Minibinder design against a DinB family protein

The target is a DinB family protein from Actinomycetes.

Target sequence: MDEQCEHCGFDYGSVASATAARAIRFEAGELADRLAHSDPVAVTRRPGGEWSALEYGGHVRDVLLVQRERVLAARLHSGHTIIPMGRDERVEWREYEGIDAGQLEAEIRMTADWLARSLEAMDEDDWSRTVVYNYPQPATKTLRWLAAHTVHELVHHRQDVERLLDQSR

Starting binder: DDDWVSDEEFDSMDLGGLQDNPMARAVFRLLRNVAREEGVSREEFREFIREFFEEMREAGDFFDDDEDAR

All structures and effects here are computed rather than measured, with each effect coming from a comparison of predicted interfaces.

Step 1 swaps E to W at position 38 and F to L at position 62. The binder's E38 lies against the target's A18 and forms a salt bridge with R22, while loop residue F62 rests on target H152. The pair is predicted to be damaging, so the starting design remains the template. W38 keeps both neighbors but cannot form the salt bridge, and L62 only grazes target W145 and H149, leaving H152 to the binder's F63. Either swap could be responsible.

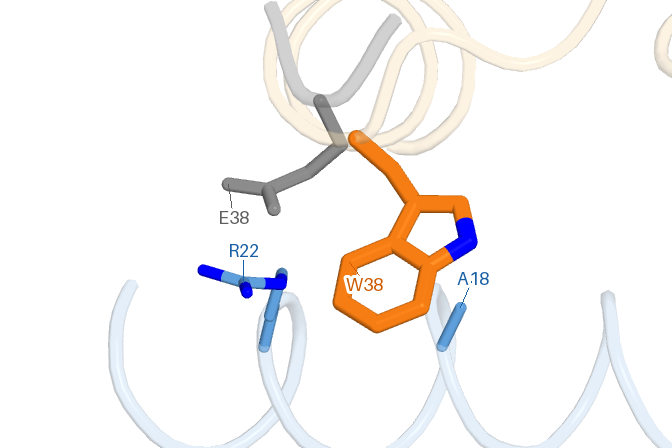
E to W at position 38 beside target A18 and R22, with the old side chain gray, the new one orange and target residues blue. In every panel, a dashed line is a polar contact in that particular model; only those that persist from model to model count as bonds in the text.

Step 2 swaps L to E at position 30, in helix 2, where the leucine sits against the target's A23, F26 and E27. The result is a large predicted loss. The binder cannot be placed reliably, probably because an acid suits neither the nonpolar patch nor the negative charge of E27.

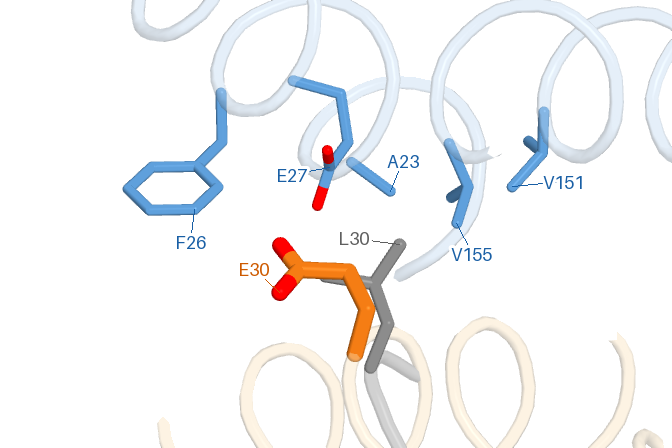
L to E at position 30, with target A23, F26, E27 and V155.

Step 3 swaps L to M at position 30 and E to R at position 37. L30 covers the same patch, and E37 forms a salt bridge with target R22. A loss is predicted, again with no dependable placement. R37 might repel R22, or the flexible methionine might fit less well; the two cannot be separated.

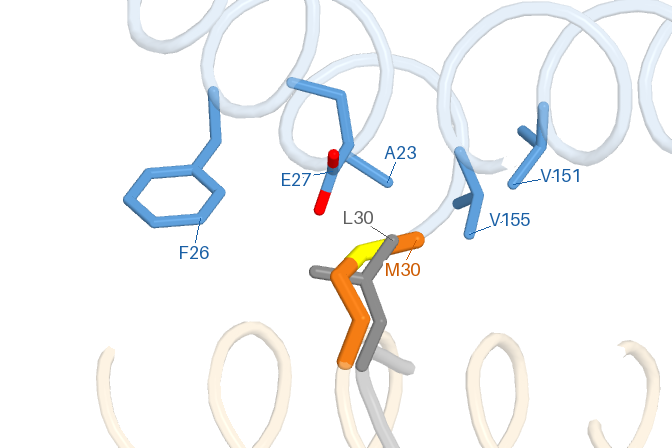
L to M at position 30, with target A23, F26 and E27.

Step 4 swaps E to W at position 38 and F to I at position 62, whose original residues touch target A18 and R22, and H152, respectively. This is predicted to be damaging. The binder shifts, W38 touches only R22, and I62 leans on target W145 while its backbone hydrogen bonds to H152. The binder's E37 also loses its link to R22, so the loss of both salt bridges may contribute.

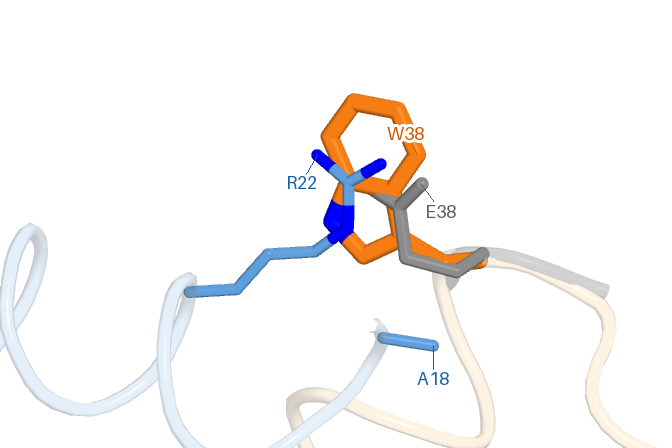
E to W at position 38, near target A18 and R22.

Step 5 swaps E to F at position 51, in helix 3, where the glutamate touches target Y12. The swap is predicted to be tolerated, with no clear change, and is not kept. F51 finds no lasting partner, while the binder shifts to bring its D65 against target H156 and its E67 against Y135. These contacts may offset the one given up.

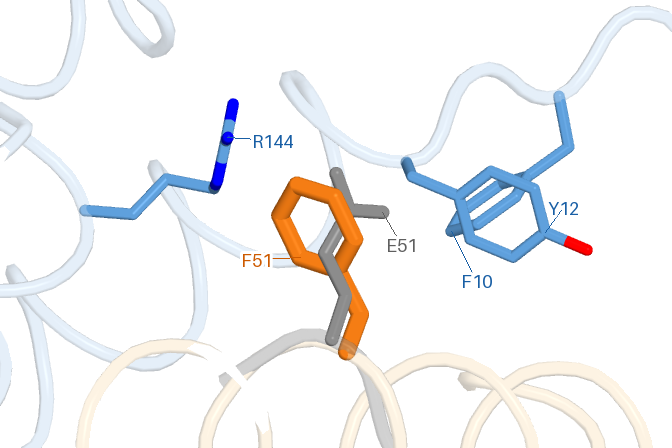
E to F at position 51, with target F10, Y12 and R144.

Step 6 swaps V to T at position 34, a helix 2 residue nestled among the target's T19, R22 and A23. A predicted loss follows. T34 keeps R22 and A23 but lets go of T19. The two side chains are similar in shape, which suggests that this site prefers a methyl group to a hydroxyl.

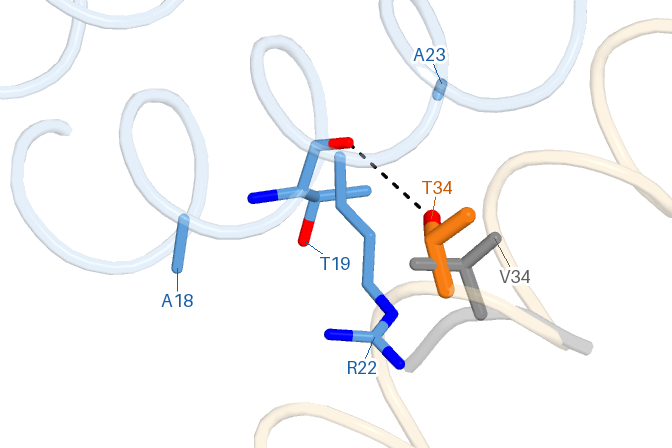
V to T at position 34, with target T19, R22 and A23.

Step 7 swaps A to L at position 35 and F to T at position 62. A35 just brushes target T19, and F62 rests on H152. Together they are predicted to be damaging. L35 reaches T19, but T62 has no stable contact, and the binder moves, pulling its V40 off target V15. All three replacements of F62 hand H152 to the binder's F63. That hints at a preference for the ring at 62, although none is tested alone.

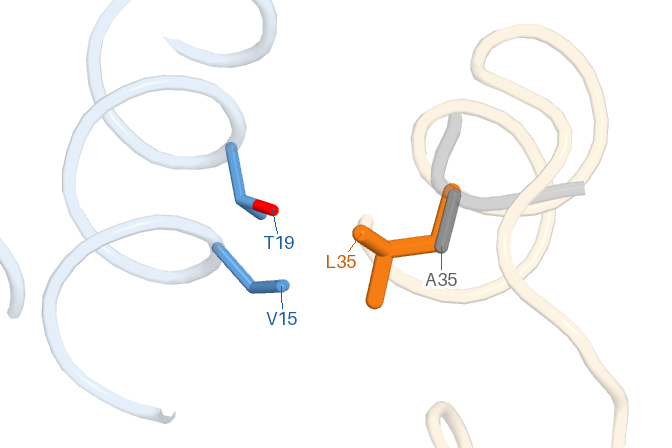
A to L at position 35, near target V15 and T19.

Step 8 swaps D to I at position 68, in the binder's tail, which touches target Y135. The prediction is a loss. The binder shifts and I68 lies against target E153 instead. A nonpolar side chain may be a poor match for this charged neighborhood, but the contacts give no clear explanation.

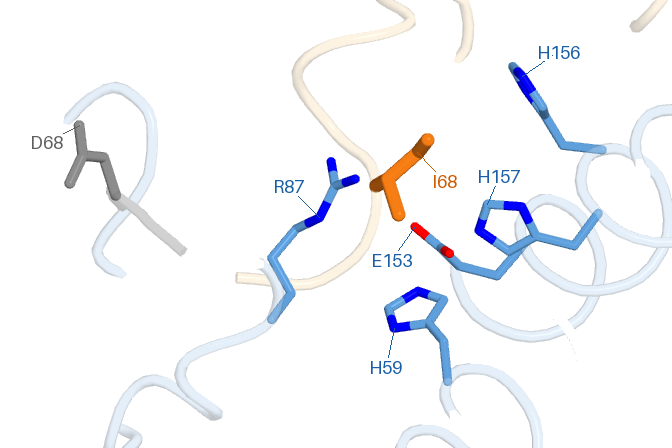
D to I at position 68, with the old binder laid onto the new pose near target R87, E153 and H156.

Step 9 swaps L to Q at position 30 and D to H at position 68. The old residues touch the target's A23, F26 and E27, and its Y135, respectively. The pair is predicted to be severely damaging, and the binder's position is uncertain. Polarity at 30 is a plausible cause, given step 2, but H68 may share the blame.

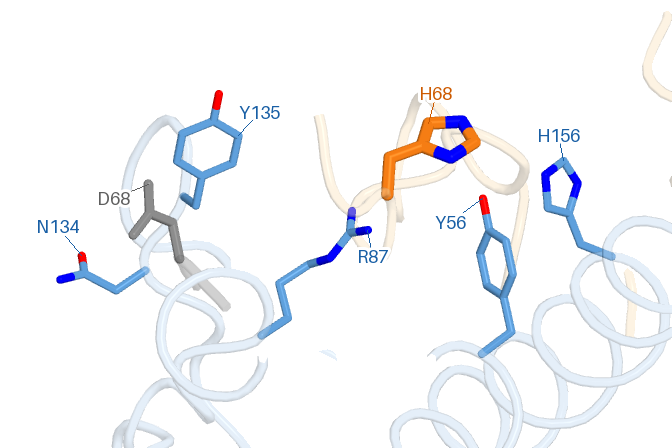
D to H at position 68, with the variant laid onto the earlier design's pose near target R87, Y135 and H156.

Step 10 swaps V to L at position 40, a loop residue touching target V15. This brings a predicted loss. L40 still meets V15, but the binder shifts, its E55 loses a salt bridge with target R144, and its D68 approaches the like-charged target E153. The longer side chain seems to displace the binder.

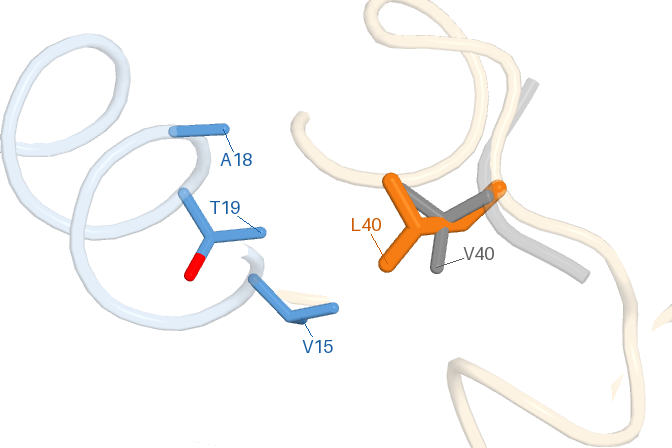
V to L at position 40, with target V15, A18 and T19.

Step 11 swaps E to Q at position 37, the helix 2 acid paired with target R22. The swap is predicted to be advantageous, and this design becomes the template. Q37 holds no regular contact, but farther along the binder, A59 touches target K141 and makes a backbone hydrogen bond to it, and D61 hydrogen bonds to target W145. The salt bridge appears dispensable, perhaps because the binder's E38 already pairs with R22. Why the distant contacts form is unclear.

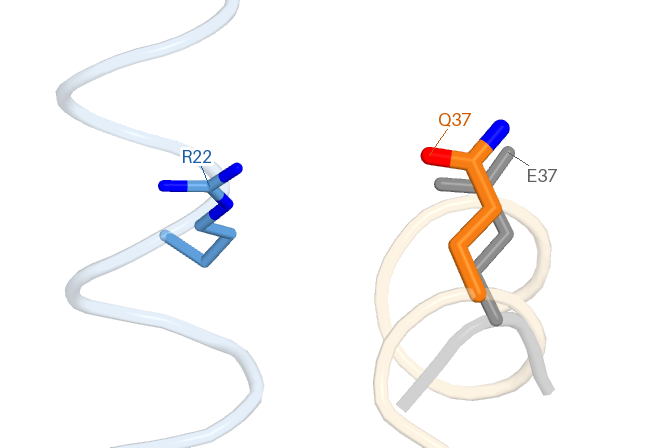
E to Q at position 37, beside target R22.

Step 12 swaps L to E at position 30, now alongside Q37, with the leucine still against target A23, F26 and E27. The predicted loss is large. E30 touches F26 and sits close to E27, acid against acid, which supports repulsion as a cause. The binder also loses its links from E55 to target R144 and from A59 to target K141.

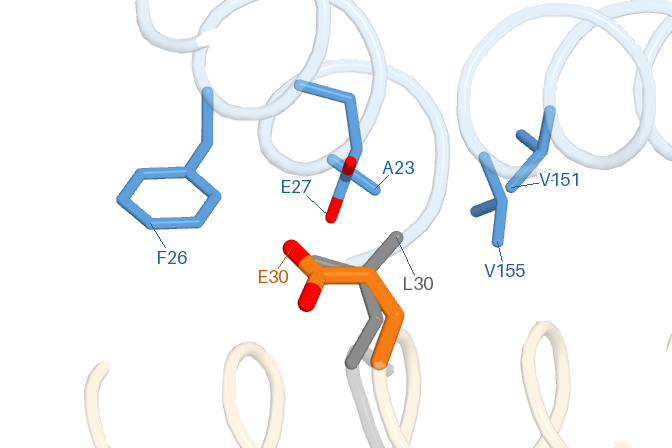
L to E at position 30, with target A23, F26 and E27.

Step 13 swaps E to W at position 51 and D to S at position 64. In this template, E51 touches target Y12 and forms a salt bridge with R144, while D64 has no consistent partner. The combination is predicted to be strongly damaging. W51 reaches target A16, W127 and R144, and S64 skims H152. However, the binder's F48 comes away from target F10 and Y12, and neither 51 nor 55 keeps a salt bridge with R144. Since phenylalanine is tolerated at 51 in step 5, tryptophan's extra bulk may be the problem, though S64 cannot be excluded.

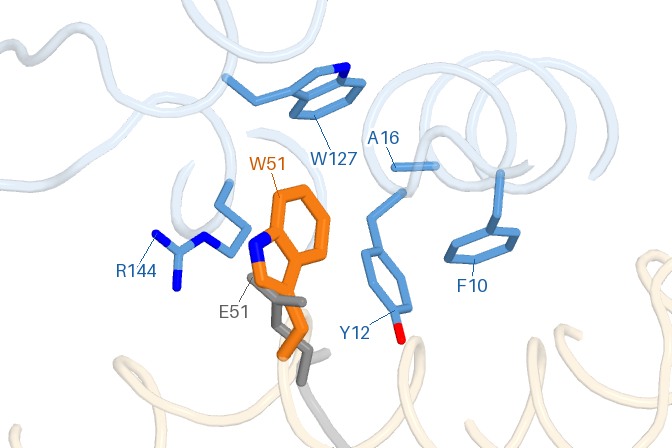
E to W at position 51, with target Y12, A16, W127 and R144.

Step 14 swaps L to P at position 31, where helix 2 rests on target T19. A heavy loss is predicted, and no reliable complex emerges. Proline lacks the backbone NH needed for helical hydrogen bonding, so it probably distorts the helix.

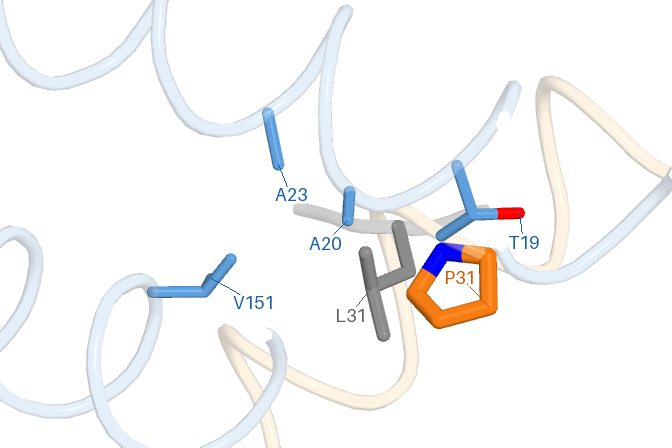
L to P at position 31, with target T19, A20 and A23.

Step 15 swaps L to V at position 30 and F to Y at position 52. L30 sits against target A23, F26 and E27, and F52, in helix 3, against target A148 and V151. The pair gives a predicted gain and becomes the template. V30 touches E27 and V155, while Y52 stays on A148 and adds a hydrogen bond to its backbone. Valine keeps position 30 nonpolar, and tyrosine keeps the ring while adding a polar anchor. Either or both could account for the gain.

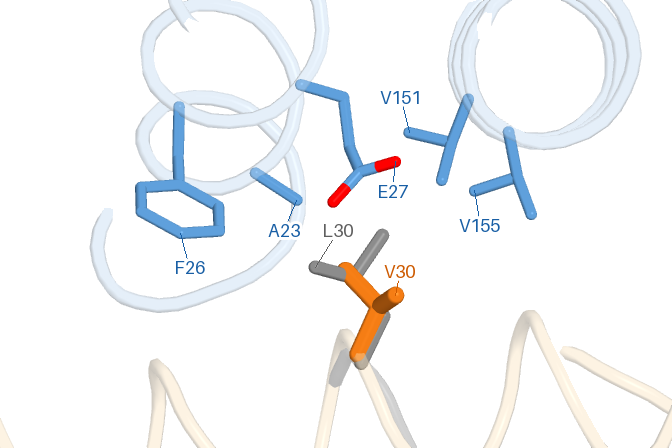
L to V at position 30, with target A23, F26, E27 and V155.

Step 16 swaps Q to M at position 37 and F to I at position 48. Q37 hardly reaches target R22, whereas F48, in helix 3, spans the target's F10, Y12, V15, A16 and T19. The outcome is a large predicted loss. M37 lies against R22, but I48 retains only V15, and the binder's E47 and E51 both leave target F10. Losing the broad ring is the likelier cause, although it is not isolated.

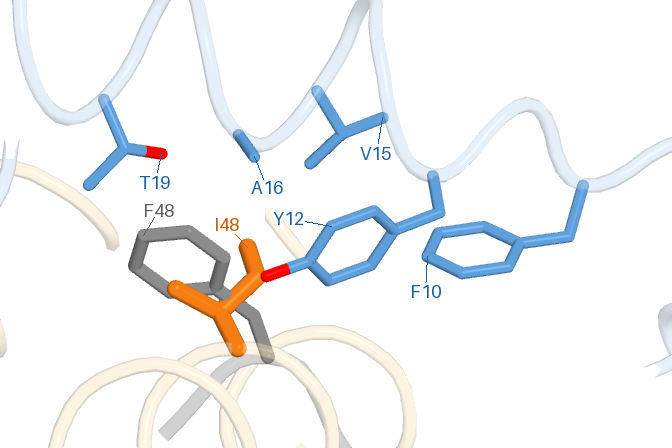
F to I at position 48, with target F10, Y12, V15, A16 and T19.

The best design comes from step 15 and carries E to Q at position 37, L to V at position 30 and F to Y at position 52. It shows a large predicted gain over the start, and its interface is modelled with confidence.

Final binder: DDDWVSDEEFDSMDLGGLQDNPMARAVFRVLRNVARQEGVSREEFREFIREYFEEMREAGDFFDDDEDAR

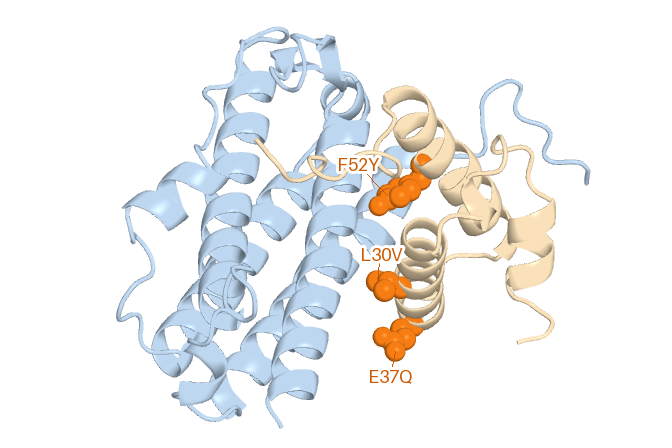
The final complex, with the target pale blue, the binder pale orange and side chains that differ from the start as orange spheres.

The predictions favor a nonpolar face on the binder's helix 2, with V30 against target E27 and V155, L31 on T19, and V34 among T19, R22 and A23. The binder's M23 and V27, which are never varied, cover target H152 and V155. On helix 3, the favored design has two aromatic side chains: F48 across the target surface from F10 to T19, and Y52 hydrogen bonded to the backbone of target A148. Near target R22, it keeps an acid at 38 and a neutral glutamine at 37. In the loops, it retains the compact V40, F62 on target H152, and D68, which now pairs with target R87.

The predictions argue against an acid at 30, proline at 31, threonine at 34, leucine at 40 and isoleucine at 68. Glutamine at 30, tryptophan at 38 or 51, and removal of the ring at 48 or 62 also look unfavorable, though that evidence comes only from paired swaps.